The target is a DUF5004 domain-containing protein from Flavobacteriaceae.

Target sequence: MKIRFNSISWLGVVMFGLVGCNSDNEIECPEDYTGALAATEEKMVGEWLLTAIVSEEEIDLTDDSEENPSTDIYAQYSDCQRDGAYTFSSNRGYTFEQGLRASGCERQVDLAGTWQLASNTISLVGSCNIQNLAIEFNEDSSAFNFSEVFNVTNVQGATVQTEVTFTYTKQ

Starting binder sequence: QPDYDLALPVDEMEFDEETQTYTLTTSSGNTITFSKENYVEDDDGNIYVKPSPEDGYSDLAISLR

Predicted starting complex, target first:
Amino acid sequence: MKIRFNSISWLGVVMFGLVGCNSDNEIECPEDYTGALAATEEKMVGEWLLTAIVSEEEIDLTDDSEENPSTDIYAQYSDCQRDGAYTFSSNRGYTFEQGLRASGCERQVDLAGTWQLASNTISLVGSCNIQNLAIEFNEDSSAFNFSEVFNVTNVQGATVQTEVTFTYTKQ
Amino acid sequence: QPDYDLALPVDEMEFDEETQTYTLTTSSGNTITFSKENYVEDDDGNIYVKPSPEDGYSDLAISLR
Repeated sequence: MKIRFNSISWLGVVMFGLVGCNSDNEIECPEDYTGALAATEEKMVGEWLLTAIVSEEEIDLTDDSEENPSTDIYAQYSDCQRDGAYTFSSNRGYTFEQGLRASGCERQVDLAGTWQLASNTISLVGSCNIQNLAIEFNEDSSAFNFSEVFNVTNVQGATVQTEVTFTYTKQ
Repeated sequence: QPDYDLALPVDEMEFDEETQTYTLTTSSGNTITFSKENYVEDDDGNIYVKPSPEDGYSDLAISLR
């Protein structure tokens, strides 16, 4: 018989602490992007504000007494819904903020991670997520946009499937 | 419960057992990979992707329609 202070609890604690089947349940998060920016990446550095949201189909998102469908989604959104901002840094850090620049928002989004731009695809790693988004710069690189197909719910509760384009403008 | 006007149609979503992640590919060819801990299903059966395990919902939502 081994003489140990609190021997059963000690062995039990160590063994149960080492029952780290955590490896079976652990989430493997993507590694951060590192290293110096490529020349083609330098234009991304800065602050970019959401300035347009345009749909291919006309959609009414305003709850008023009139049916006013429009492709201008941005104009129909509240300040809290349209205050999105990306900041990309030369150290490969990024942030995304929503509901933080407008006041009184019930929901706030504050994301951070690392970025890479290659072949007009922005890659965003953070919070165990990866996004790969095809973007297009305008001619002077003062704005970029990306597009995606969404199911959009209008004010009548009907679903309209349409492409939506988001434009971010460099500040 | 979040109130999103825009939802991504789920065309393809694959689960990776080794990394415990979902990957969806959109109609536009964009990809989103996220941890299973960021997968949320509400009481109405709507599916959302959290921006992080600790955060609430984002404007990125997945619709199974």

All structures and binding effects described here are computational predictions, not measurements.

Is the binder with P to K at position 53 predicted to lose affinity for the target? No, affinity is preserved. The loop proline only grazes the target's S127, and the lysine finds no lasting partner, so little appears to be at stake. The starting design remains the baseline, against which each candidate is compared.

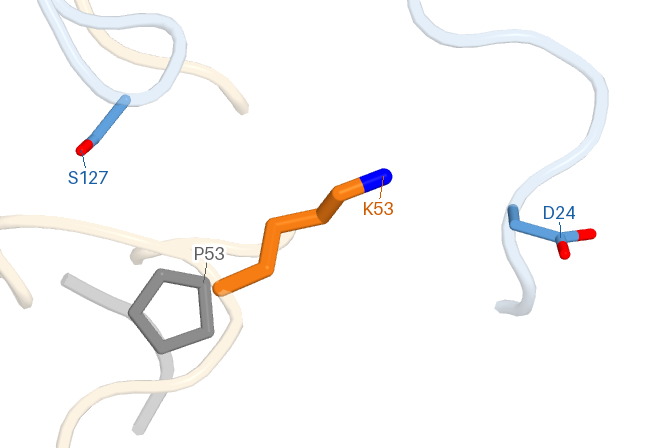
P to K at position 53 near the target's D24 and S127, with the old side chain in gray, the new one in orange and target residues in blue. Throughout, dashed lines are the polar contacts of just the one model drawn; the discussion ignores those that don't recur across predictions.

Briefly: D to N at position 55, and predicted binding? No real effect. The substitution removes a negative charge from a binder loop, but neither side chain engages the target consistently. The baseline stays.

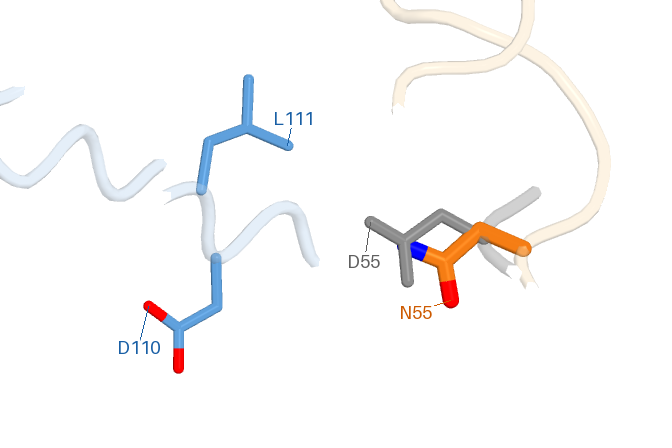
D to N at position 55, with the target's D110 and L111.

How do D to E at position 59 and R to G at position 65 look for predicted binding? Unremarkable, with binding about the same. Strand position 59 has no regular partner with either acid. The terminal R65 has none either, and the glycine merely brushes the target's F96, Q98 and Y168. Neither substitution is kept.

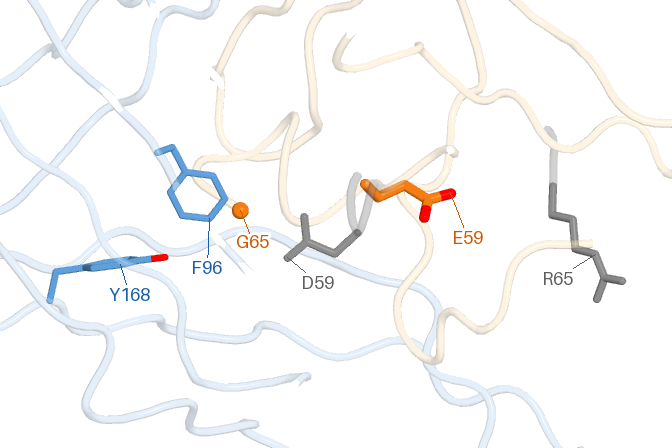
R to G at position 65 and D to E at position 59, with the target's F96 and Y168 and the old binder overlaid on the new pose.

Does P to L at position 51 cost the binder predicted affinity? No, it gains affinity. The loop proline makes a backbone hydrogen bond to the target's N129. The leucine gives this up and lightly touches the target's L111, S127, N129 and Q131, while the binder resettles and its L60 meets the target's F96 and V109. A more flexible backbone and a larger nonpolar side chain may suit this partly hydrophobic surface. This candidate becomes the baseline.

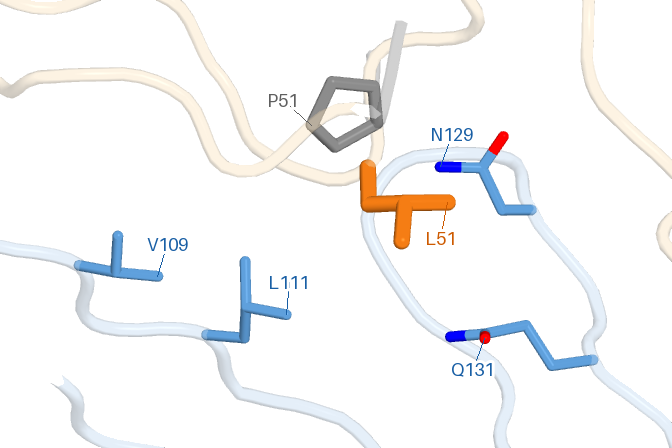
P to L at position 51, with the target's V109, L111, N129 and Q131.

What do T to I at position 33 and G to P at position 56 do to predicted binding? They improve it. Position 33, in the binder's third strand, pairs backbone to backbone with the target's I130. Isoleucine keeps that pairing and adds side-chain packing against I130, a plausible benefit of replacing a hydroxyl with hydrocarbon. Position 56 stays clear of the target, though proline may stiffen its loop.

The binder's F34 also gains contact with the target's N129, and L51 forms a backbone bond to it, while L60 leaves the target's F96. The credit cannot be divided between the substitutions, and both enter the baseline.

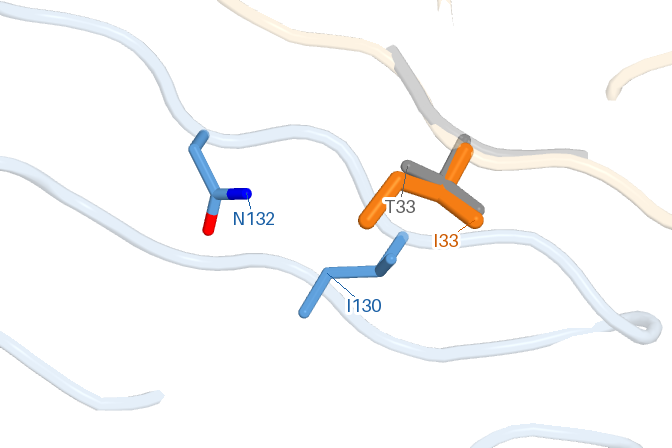
T to I at position 33, with the target's I130 and N132.

What is the predicted outlook for K to Y at position 36 with E to M at position 41? Very poor: binding deteriorates sharply. The loop residue K36 rests against the target's I27, whereas tyrosine lies against N25. Strand residue E41 skims the target's S9 and L11, and methionine loses even that. The binder moves, and its F34 and L51 lose their hold on the target's N129. The bulky ring may be unsettling the fit, but its effect is not isolated. The baseline stays.

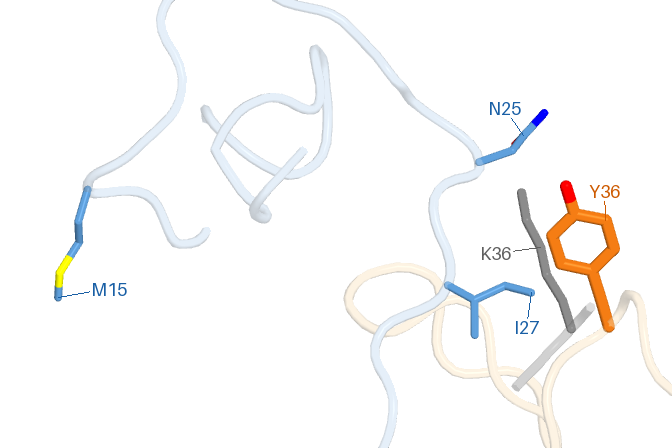
K to Y at position 36, with the target's M15, N25 and I27.

Is the variant with Q to A at position 1 expected to lose affinity? No, affinity is preserved. Neither residue at this end of the binder holds on to the target. A hydrogen bond from the binder's N38 to the backbone of the target's C128 disappears without evident cost. The baseline is unchanged.

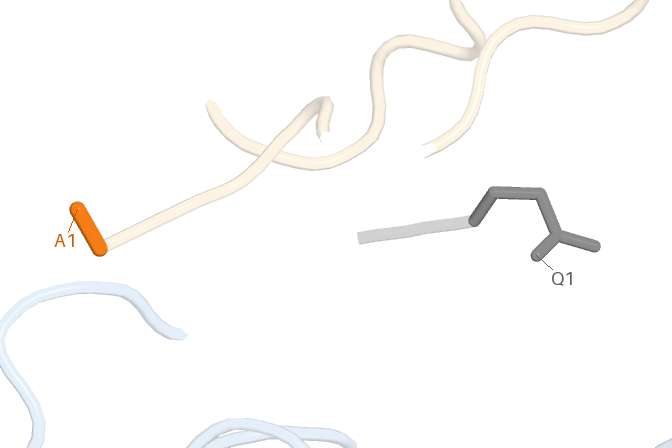
Q to A at position 1, with the old binder overlaid on the new pose and no target residue near enough to show.

In short: E to D at position 37 plus K to P at position 50, and predicted binding? They impair it severely. In its loop, E37 lies against the target's I27, which the shorter aspartate scarcely reaches. Strand residue K50 grazes the target's N129, and proline grazes V13 and V14 as well.

More tellingly, the binder's S35 loses its backbone pairing with the target's C128, and L51 its bond to N129. Proline lacks an amide hydrogen and could distort the strand, though either substitution may contribute. A new salt bridge from the binder's D59 to the target's R107 does not rescue the candidate, and it is dropped.

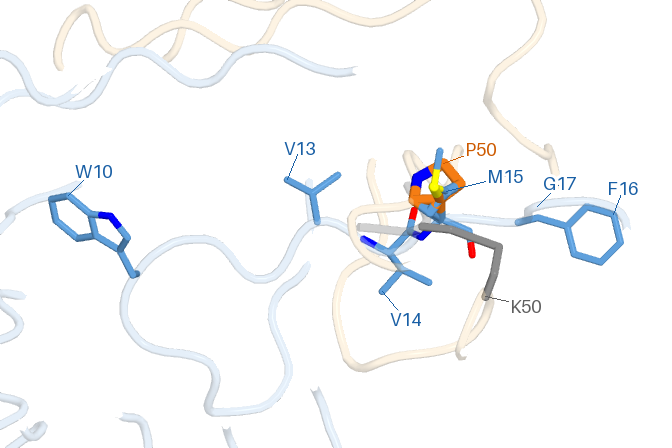
K to P at position 50, with the target's W10, V13, V14, M15, F16 and G17.

How does E to Q at position 41 look for predicted binding? Unremarkable, with binding essentially unchanged. The glutamate's faint contacts with the target's S9 and L11 vanish, so they and its charge seem dispensable. This hints that position 36 caused the earlier loss, although methionine at 41 could have its own cost. The baseline stays.

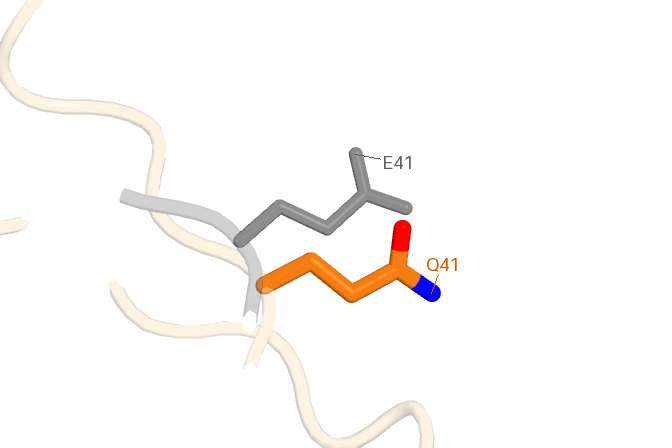
E to Q at position 41, with no target residue near enough to show.

Do Q to D at position 20 and S to K at position 28 lower the computed affinity? No, it holds about level. Strand residue Q20 lies against the target's N25 and I27, and aspartate loses both. In the loop, S28 hydrogen-bonds to the target's E148. Lysine instead lies along S147, E148 and E163 and forms a salt bridge with E163. A positive charge suits this acidic patch, but gains and losses may cancel. Neither substitution is kept.

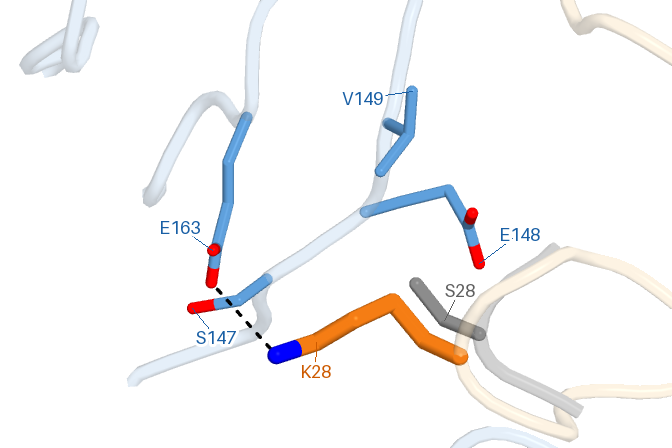
S to K at position 28, with the target's S147, E148, V149 and E163.

Briefly: A to R at position 7 with K to I at position 36, and predicted binding? No appreciable effect. Position 7, in the binder's first strand, pairs with the target's N151 through the backbone, which arginine does just as alanine does. I36 gives up the lysine's contact with the target's I27, suggesting that this contact is not essential. The baseline stays.

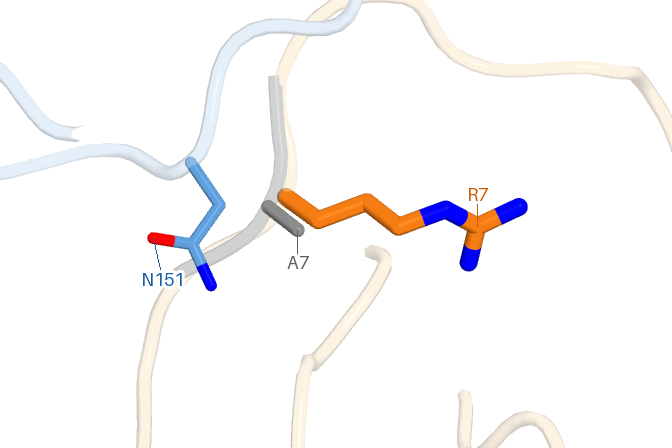
A to R at position 7, with the target's N151.

How does L to E at position 51 fare in predicted binding? Poorly: binding deteriorates. In the baseline, the leucine nestles against the target's L111 and Q131 and makes a backbone bond to N129. Glutamate keeps the L111 contact and the bond but loses Q131, and the binder's D55 lets go of the target's D110. A charge probably sits badly beside L111, which fits leucine outperforming both glutamate and the smaller proline. L51 is retained.

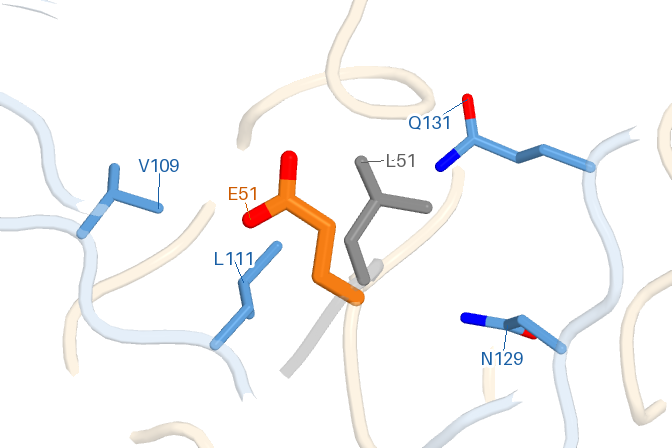
L to E at position 51, with the target's V109, L111, N129 and Q131.

Is the variant with A to E at position 7 and K to G at position 50 predicted to lose affinity? Yes, affinity falls. E7 keeps the backbone pairing with the target's N151, and G50 gives up only a slight touch on N129, so the direct contacts explain little. The binder's L51 does slip off the target's Q131. Glycine may loosen the neighboring strand, but the new charge at 7 cannot be excluded as a cause. The baseline stays.

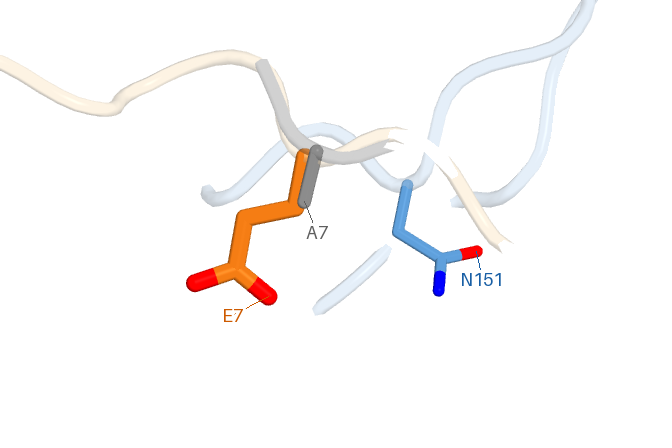
A to E at position 7, with the target's N151.

What do L to G at position 8 and K to F at position 36 mean for predicted binding? They impair it greatly. Strand residue L8 leans on the target's E148, while glycine only skims V149, F150 and N151. Nearby, the binder's D5 loses its backbone pairing with the target's T153, L6 leaves V152, and P9 leaves F150, as though the first strand were peeling away. F36 also loses the lysine's contact with the target's I27. Either substitution could be responsible, and both are discarded.

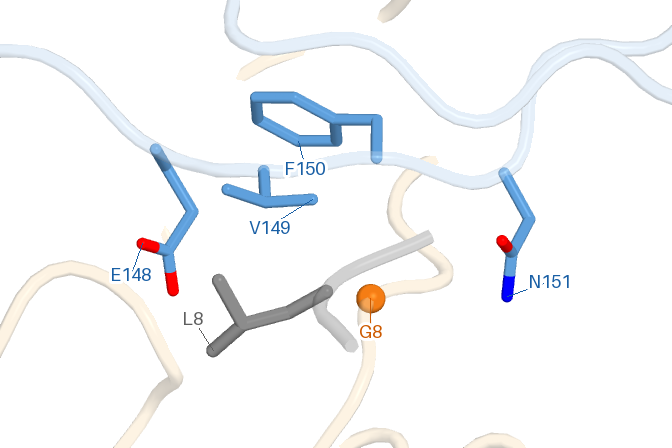
L to G at position 8, with the target's E148, V149, F150 and N151.

How do P to V at position 9 and D to N at position 55 look for predicted binding? Promising: binding improves. P9 sits against the target's V149 and F150. Valine keeps those contacts, reaches N151 and Q161, and adds backbone pairing with V149. It favors strands and has the amide hydrogen that proline lacks, so it plausibly extends the shared sheet.

D55 bonds to the backbone of the target's D110, whereas N55 bonds to D110 and the backbone of Q108, without putting two acids together. Asparagine alone made no difference earlier, which points toward valine, but that was on a different baseline. Both substitutions are carried forward.

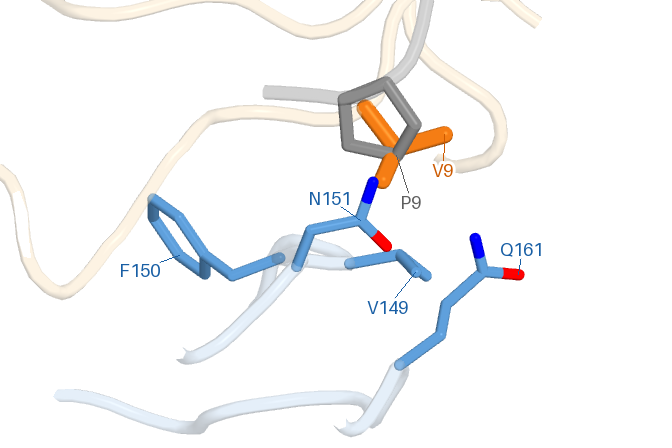
P to V at position 9, with the target's V149, F150, N151 and Q161.

Do S to A at position 28 and S to Y at position 58 cost any predicted affinity? Yes, affinity is lost. S28 now hydrogen-bonds to the backbone of the target's S147, while alanine, with no hydroxyl, simply rests against E148. Loop residue S58 brushes the target's V109, D110 and L111, and tyrosine trades this for a backbone bond to R107. The binder's I32 and F34 also leave the target's Q131 and N129. The missing hydroxyl or the added bulk could be to blame, and the baseline stays.

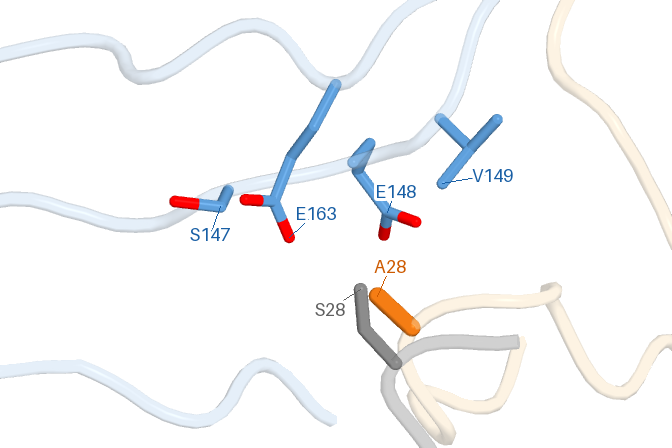
S to A at position 28, with the target's S147, E148, V149 and E163.

In brief: Q to H at position 1 with P to E at position 2, and predicted binding? No real effect. Histidine loses the glutamine's faint contacts with the target's Y77 and Q81. E2 turns the proline's glancing contact with the target's R107 into a salt bridge, but such a pair at a chain end is probably too mobile and exposed to add much. Neither substitution is kept.

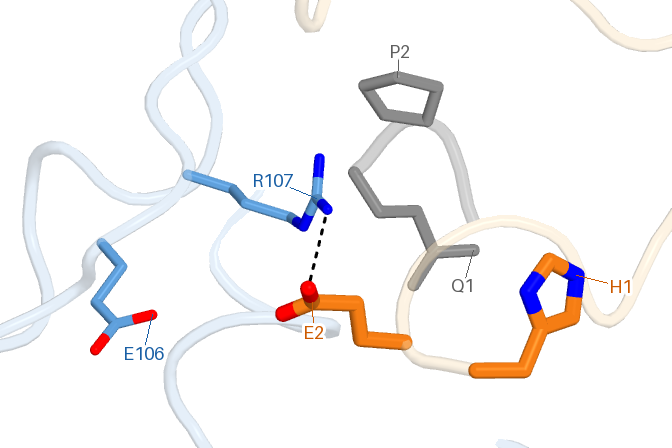
P to E at position 2 and Q to H at position 1, with the target's E106 and R107 and the old binder overlaid on the new pose.

The best design overall carries P to V at position 9, T to I at 33, P to L at 51, D to N at 55 and G to P at 56. It is predicted to bind far better than the starting design, and its interface is modelled with confidence.

Final binder sequence: QPDYDLALVVDEMEFDEETQTYTLTTSSGNTIIFSKENYVEDDDGNIYVKLSPENPYSDLAISLR

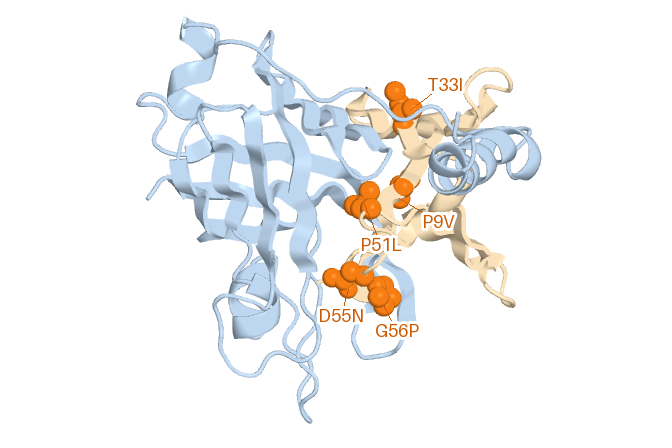
The whole final complex, with the target in pale blue, the binder in pale orange and side chains that differ from the start as orange spheres.

What does this target want from a binder? The predictions favor backbone pairing along two stretches of its surface. Binder positions 5, 7 and 9 pair with the target's T153, N151 and V149, while positions 31, 33 and 35 pair with N132, I130 and C128. Nonpolar side chains reinforce this: L6, L8 and V9 around the target's F150, I33 against I130, and L51 against L111. Small polar residues supply hydrogen bonds, with the binder's T26 and N30 addressing the target's E148, S28 addressing S147, and N55 addressing Q108 and D110.

The predictions argue against glutamate at binder position 51. Because these substitutions came in pairs, they argue more tentatively against glycine at 8, glycine or proline at 50, aromatic residues at 36, and alanine at 28 together with tyrosine at 58. Changes at the chain ends and new salt bridges bring no net predicted gain in these candidates, so continuous strand pairing backed by nonpolar packing looks the better choice.